# Designing a minibinder against a bromodomain

The starting design is an 85-residue minibinder with an N-terminal loop and two helices, and its target is a bromodomain-containing protein. All structures and binding outcomes here are computed predictions, and none comes from an experiment.

Target sequence: MYSSYEYSYPHSKEQQPIDPEQLFMTLKNILQQVKSHAAAWPFQKPVDKCEAPDYYDHIKFPMDLKSMQDRLKNRYYVHKRIFTADMTRIFSNCRAYNDPDTEYYKCANTLEKFLHQKLKEFKLLD

Starting design: EEEINTEGFTPEEAEEELEFHLQFLKRQKKNIRAFYEKEKRRIRREGSSDARQELRELDREYRLKKRDNRRMRRIVRRALRKLRQ

Predicted starting complex, target first:
């Protein structure tokens, strides 16, 4: 079966799994847009214990946009679901720790909506 | 230059969010200073054999956090100016 191009019919971009390098570049683009969004400011770095001393007593699996950037650079995101799982963790941690009427909670909802729109735009919602 | 993306916001929503972000950064600046002063006094009072190394590390961390906070405040203020022109 295998030359690098003997999969011509399945090679159609509409019917094939995303090329790993294309996935990397697409996720890189999406992550950059998420990080630059006005609602992203609460999620840029790991929560500092000095600002929220009890945070890690409540949140056992922390995630943030800088950690995701590092994972992306290390080619950790080999499937779209791994990427979206980390993003969802950011938002669900935020909503679990913070009261619904806080600005942090509203940022999570806003940024999650923005992410969903970008995933749809780049055809990653399957 | 770093720019803030306001896609999906009305101009009023973007301005409100940026103001919240700026208020947070101003409070964070105070918290960074207060933590530094408290830890500096603690290290000096305890006087362990590692005190000089601990103070150097504390100073380094303080300078980095302060620089990052100032950079972010500048970015947010620039975004507010662009919305208001």
């Amino acid at each position: 079966m295998y030359s690098s191009y003997e999969y011509s019919y399945p090679h159609s971009k509409e019917q094939q799994p995303i090329d790993p390098e294309q996935l990397f570049m697409t996720l890189k683009n999406i992550l950059q847009q998420v990080k630059s969004h006005a609602a992203a400011w609460p999620f840029q770095k790991p929560v500092d214990k000095c600002e929220a001393p009890d945070y890690y007593d409540h949140i056992k699996f922390p995630m943030d946009l800088k950690s995701m950037q590092d994972r992306l650079k290390n080619r950790y995101y080999v499937h779209k679901r791994i990427f979206t799982a980390d993003m969802t963790r950011i938002f669900s941690n935020c909503r679990a720790y913070n009261d619904p009427d806080t600005e942090y909670y509203k940022c999570a909802n806003t940024l999650e909506k923005f992410l969903h729109q970008k995933l749809k735009e780049f055809k990653l919602l399957d | 230059e770093e720019e803030i993306n306001t896609e999906g916001f009305t101009p009023e929503e973007a301005e409100e969010e940026l103001e919240f972000h700026l208020q947070f950064l101003k409070r964070q600046k105070k918290n960074i200073r207060a933590f530094y002063e408290k830890e500096k006094r603690r290290i000096r009072r305890e006087g362990s054999s590692d005190a000089r190394q601990e103070l150097r590390e504390l100073d380094r961390e303080y300078r980095l956090k302060k620089r990052d906070n100032r950079r972010m405040r500048r970015i947010v203020r620039r975004a507010l100016r662009k919305l208001r022109q």

Target residues are always marked as such; all others belong to the binder. In the loop, N5 makes backbone hydrogen bonds with target S36 and A38, E7 forms a salt bridge with target K118, and F9 rests on target H37, A38 and T110. On helix 1, E17, H21 and F24 gather around target W41, while Q28 and F35 reach target E51 and C50. On helix 2, K65 and D68 pair with target D48 and K45.

Each variant is built on the reference, meaning the best design so far, and compared with it.

## The binder loop and the surface around target W41

The E7R, F9Y, E17S, K65R variant shows no real gain or loss in predicted binding. R7 trades the salt bridge to target K118 for one to target E121, Y9 leaves target H37, and S17 gives up the hydrogen bond to target W41. R65 still pairs with target D48. The starting design remains the reference.

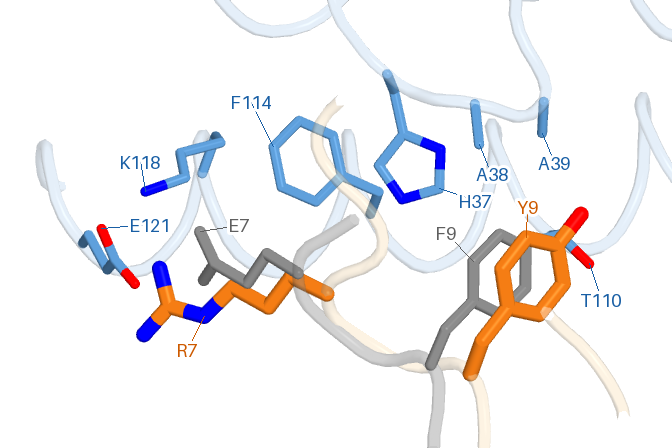
E7R and F9Y near target H37, T110, K118 and E121, with old side chains gray, new ones orange and target residues blue. Dashes in these pictures mark polar contacts in a single prediction; the description keeps to bonds found in a majority of the models.

Following F20S and F24W, predicted binding is essentially unaltered. The small S20 still meets target E103, and W24 keeps target W41 while adding packing and a hydrogen bond to target Y104. The added contacts bring no net benefit, and neither replacement is kept.

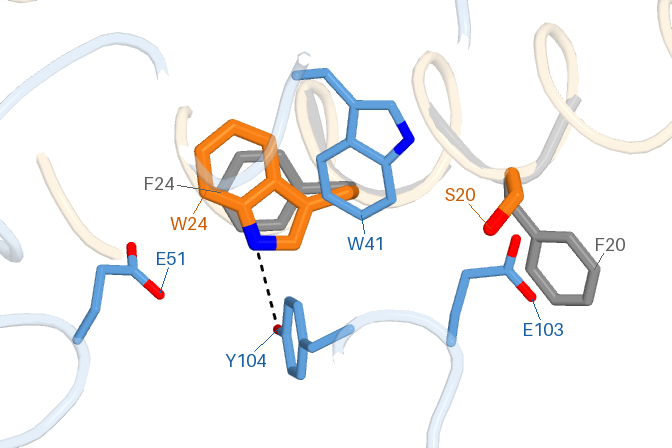
F24W and F20S beside target W41, E51, E103 and Y104.

The modelled interface for E17F, F24N, K38Y and E46L is likely far worse than that of the reference. The binder has no reliable placement. E17 and F24 both touch target W41 in the reference, whereas K38 and E46 make no steady contact, so the first two are the likelier causes.

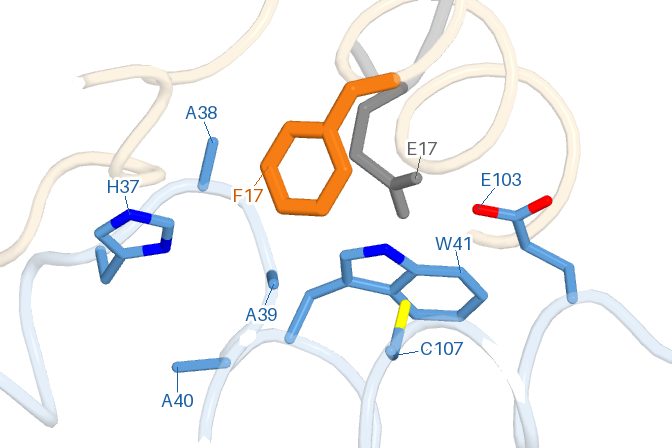
E17F, laid onto the reference pose, near target A38, W41 and E103.

The E17L, F24W variant is dropped, as it is predicted to bind far worse. Leucine cannot make the hydrogen bond from E17 to target W41, but with no dependable model of the complex, the cause stays open.

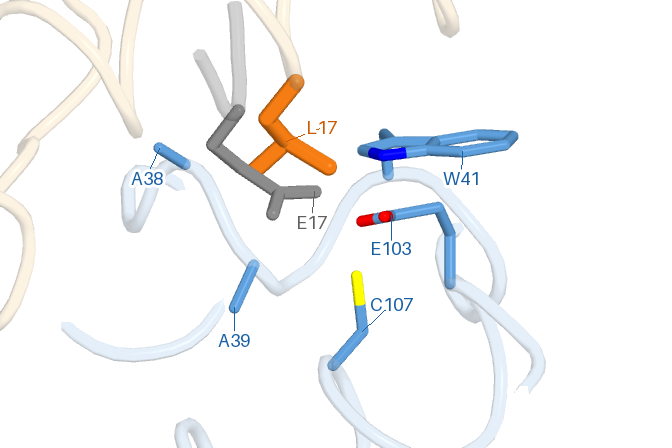
E17L near target A38, A39, W41 and E103.

Following A14L, H21R, K26E and E54A, predicted binding is greatly reduced, and the binder's position becomes uncertain. Of the four original residues, only H21 steadily touches the target. Losing its ring against target W41 is a plausible cause.

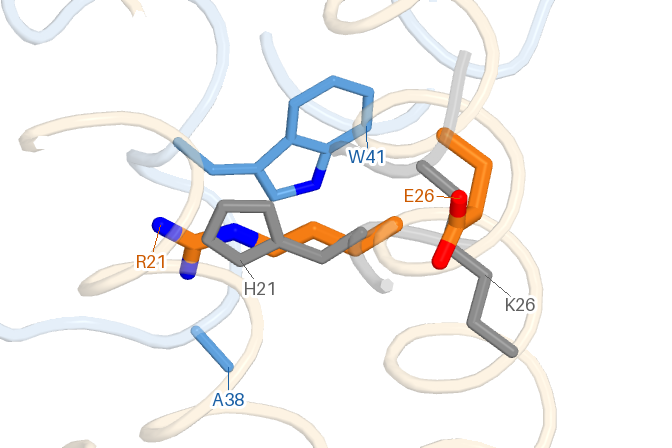
H21R and K26E, with target A38 and W41.

The modelled interface for E7S and Q28S is likely much poorer than the reference's. No clear binding mode emerges. Serine lacks the charge that pairs E7 with target K118, and may be too short to reach target E51 as Q28 does, so two separate anchors could weaken at once.

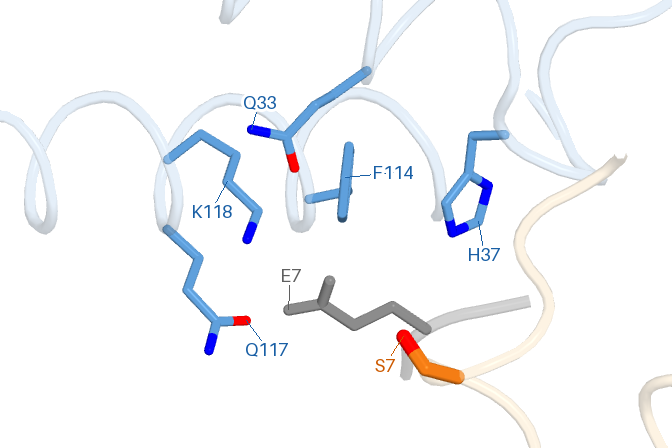
E7S, laid onto the reference pose, near target H37, F114 and K118.

The E7M, H21L, F24K, K65Y variant is dropped, with far weaker predicted binding and no trustworthy placement. It removes the charges facing target K118 and D48 along with both rings on target W41, and any of these losses could matter.

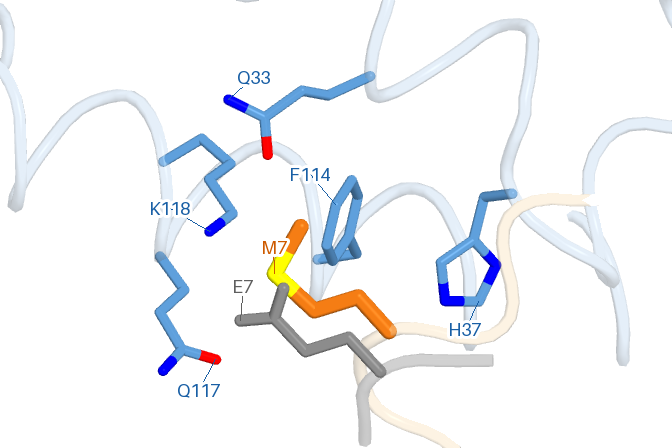
E7M, laid onto the reference pose, near target H37, F114 and K118.

Following N5L, E7N, H21M and F24W, predicted binding falls sharply. The complex is too uncertain to show new contacts. In the reference, N5 lies against target S36 and H37, E7 pairs with target K118, and H21 and F24 touch target W41, so both loop and helix may be disturbed.

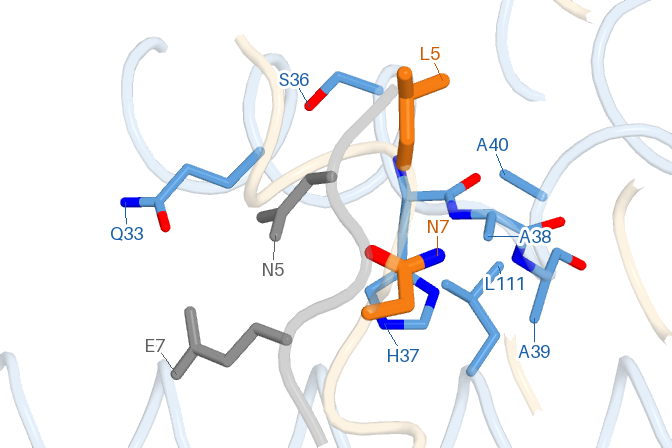
E7N and N5L, laid onto the reference pose, near target S36, H37 and A38.

## Helix 1 along target W41, D48, C50 and E51

The modelled interface for F24W and F35Y is likely far worse than that of the reference, and the binder finds no settled position. The added hydroxyl may fit poorly where F35 meets target C50, or W24 may be awkward among its present neighbours. The two effects cannot be separated.

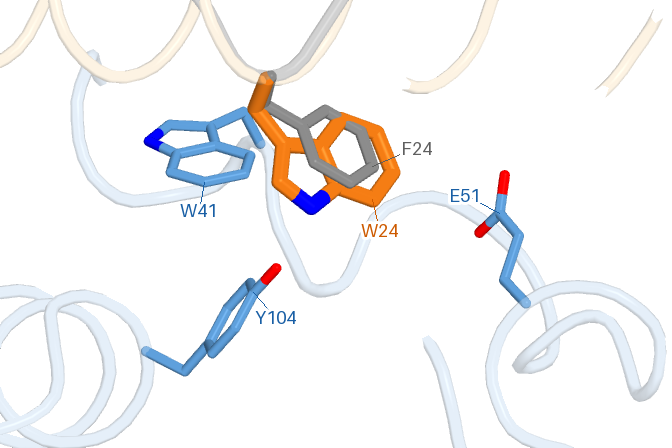
F24W, laid onto the reference pose, with target W41, E51 and Y104.

The F20S, Q28R variant is a keeper, predicted to bind the target better. Where Q28 offers a hydrogen bond to target E51, R28 lies against target D48 and E51 and forms salt bridges with both. S20 stays on target E103. Elsewhere, E17 gains target A39, and F24 and N31 gain target E51.

A long, positive side chain suits this acidic patch and probably explains the gain, although Q28R is not tested alone. This variant becomes the reference.

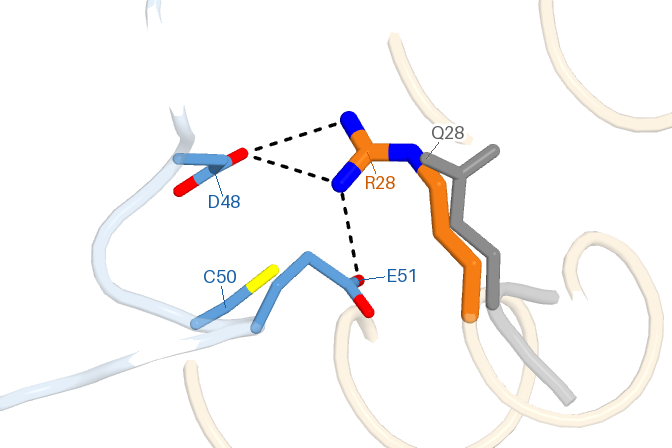
Q28R beside target D48, C50 and E51.

Following E17F and N31L, predicted binding is greatly reduced. F17 leaves target A38 and W41 for target K106, C107 and T110, and L31 loses target C50 and the hydrogen bond to target E51. The hydrogen bond from E7 to target H37 and the packing of R28 against target D48 also go, suggesting that the binder shifts.

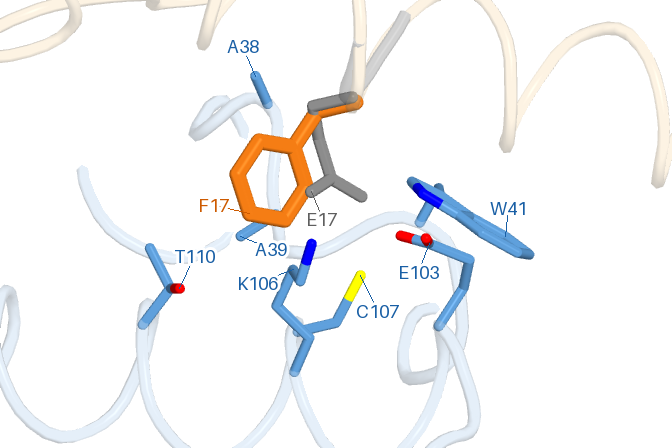
E17F among target A38, A39, W41, K106, C107 and T110.

The modelled interface for E3N and R28K is likely worse than the reference's. Position 3 only grazes target S36 either way. K28 keeps the salt bridge to target E51 but loses target D48, and N31 loses its hydrogen bond. Arginine's broad guanidinium group seems to span the two carboxylates better than lysine's amine.

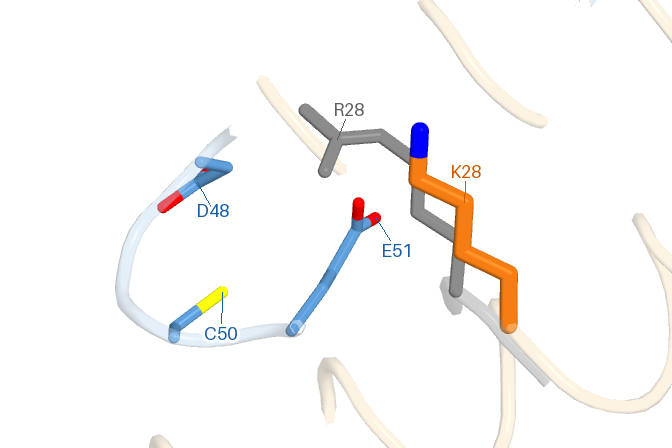
R28K beside target D48, C50 and E51.

The H21R, F24N variant is dropped, with far worse predicted binding and no reliable placement. Both rings that meet target W41 give way to nonaromatic polar side chains, which probably cover its indole poorly.

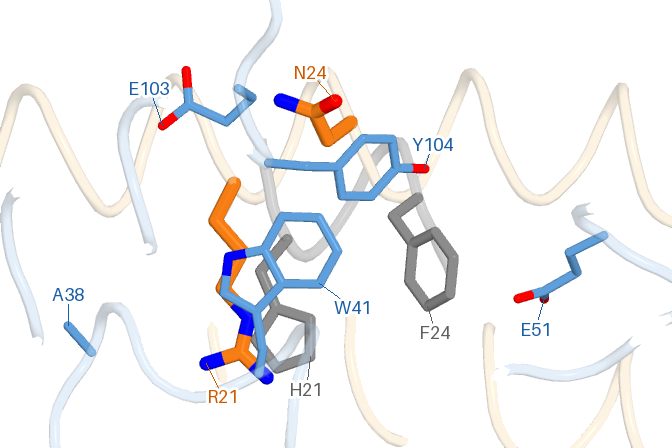
F24N and H21R near target W41, E51 and Y104.

Following S20F and H21R, predicted binding is reduced. F20 still touches target E103 and R21 still touches target W41, while E17 loses target A39. So small a change in contacts does little to explain the result.

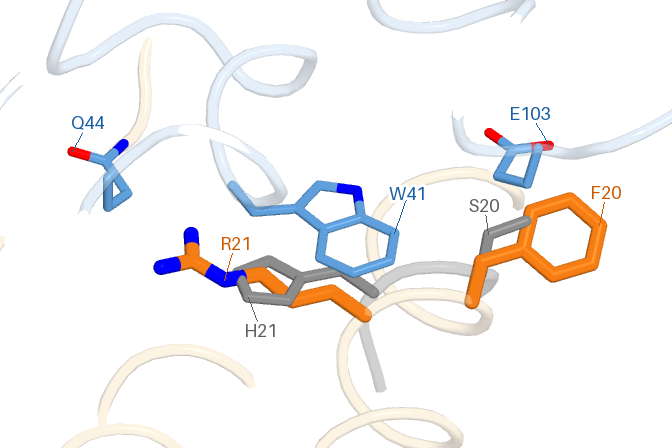
S20F and H21R with target W41, Q44 and E103.

The modelled interface for E3K and H21W is likely much worse than that of the reference. K3 stays at the fringe by target S36 and W21 keeps target W41, but R28 no longer packs against target D48. The larger ring may nudge the helix, though the contacts do not explain the size of the loss.

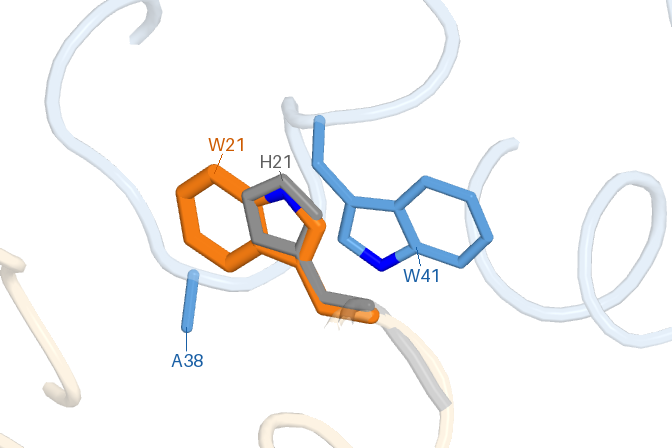
H21W beside target A38 and W41.

The R28N, F35L variant is dropped, as it is expected to bind far worse. Its position on the target is unresolved. Short, neutral asparagine cannot make the salt bridges from R28 to target D48 and E51, and leucine removes the ring that rests on target C50.

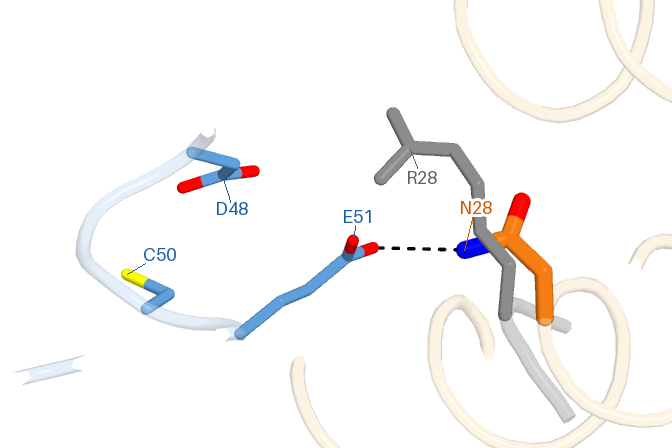
R28N beside target D48, C50 and E51.

## Helix 1 at target Y104, A38 and A39

Following E3W and F24W, predicted binding is enhanced. W3, like E3, only brushes target S36. W24 keeps target W41 and E51, and its larger ring system reaches target Y104, adding packing and a hydrogen bond. This points to W24 without isolating it. Since earlier variants with F24W bring no gain, any benefit may depend on having both S20 and R28. Both replacements enter the reference.

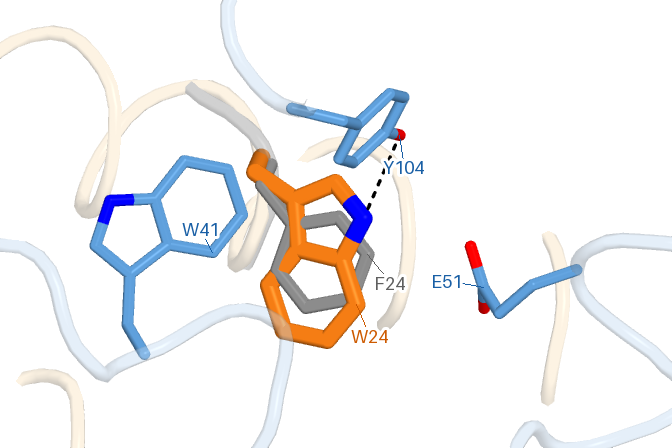
F24W with target W41, E51 and Y104.

The modelled interface for F9V, E17L, Q23R and E54Q is likely better than that of the reference, and all four are kept. L17 retains target A38 and A39, giving up the hydrogen bond to target W41 but removing a negative charge near target E103. R23 just reaches that same glutamate, so a better charge match may be responsible.

Meanwhile, V9 largely withdraws from the target, Q54 makes no steady contact, W24 loses its hydrogen bond to target Y104, and E7 comes near the like-charged target E121. E17L with F24W fares very poorly on the starting design, so the pair appears to depend on its surroundings.

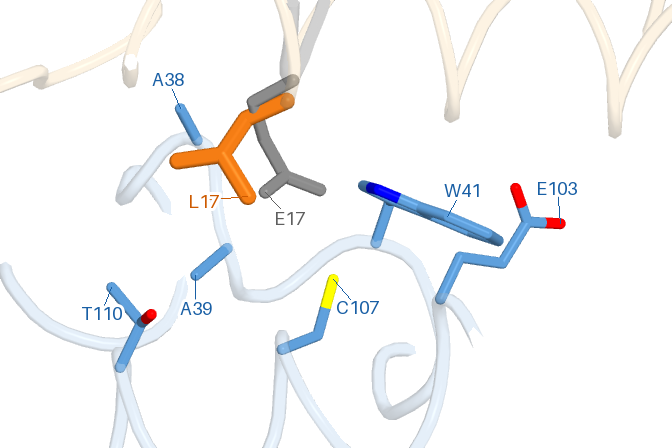
E17L among target A38, A39, W41 and E103.

## The whole interface

This last variant is the best overall, and is predicted to bind far better than the starting design. It carries E3W, F9V, E17L, F20S, Q23R, F24W, Q28R and E54Q.

Final design: EEWINTEGVTPEEAEELLESHLRWLKRRKKNIRAFYEKEKRRIRREGSSDARQQLRELDREYRLKKRDNRRMRRIVRRALRKLRQ

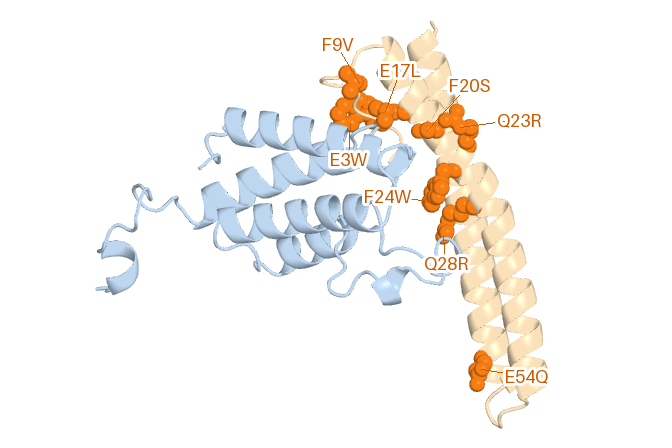
The final complex, with the target pale blue, the binder pale orange and side chains that differ from the start as orange spheres.

The predictions favor rings against target W41: histidine at 21 and an aromatic residue at 24, with tryptophan also reaching target Y104. At the acidic patch they favor arginine at 28, spanning target D48 and E51, with N31 and F35 alongside on target C50. Near target E103, the best design has a small serine at 20 and a salt bridge from R27. With these in place, leucine at 17 suits target A38 and A39.

The flanks keep their original anchors: backbone hydrogen bonds from N5, and salt bridges from E7, K65 and D68 to target K118, D48 and K45, respectively.

The predictions disfavor phenylalanine at 17, asparagine or lysine at 24, serine, asparagine or lysine at 28, and every replacement tried at 21 or 35. Each of these comes bundled with other replacements, so they are tendencies to check again in any new sequence.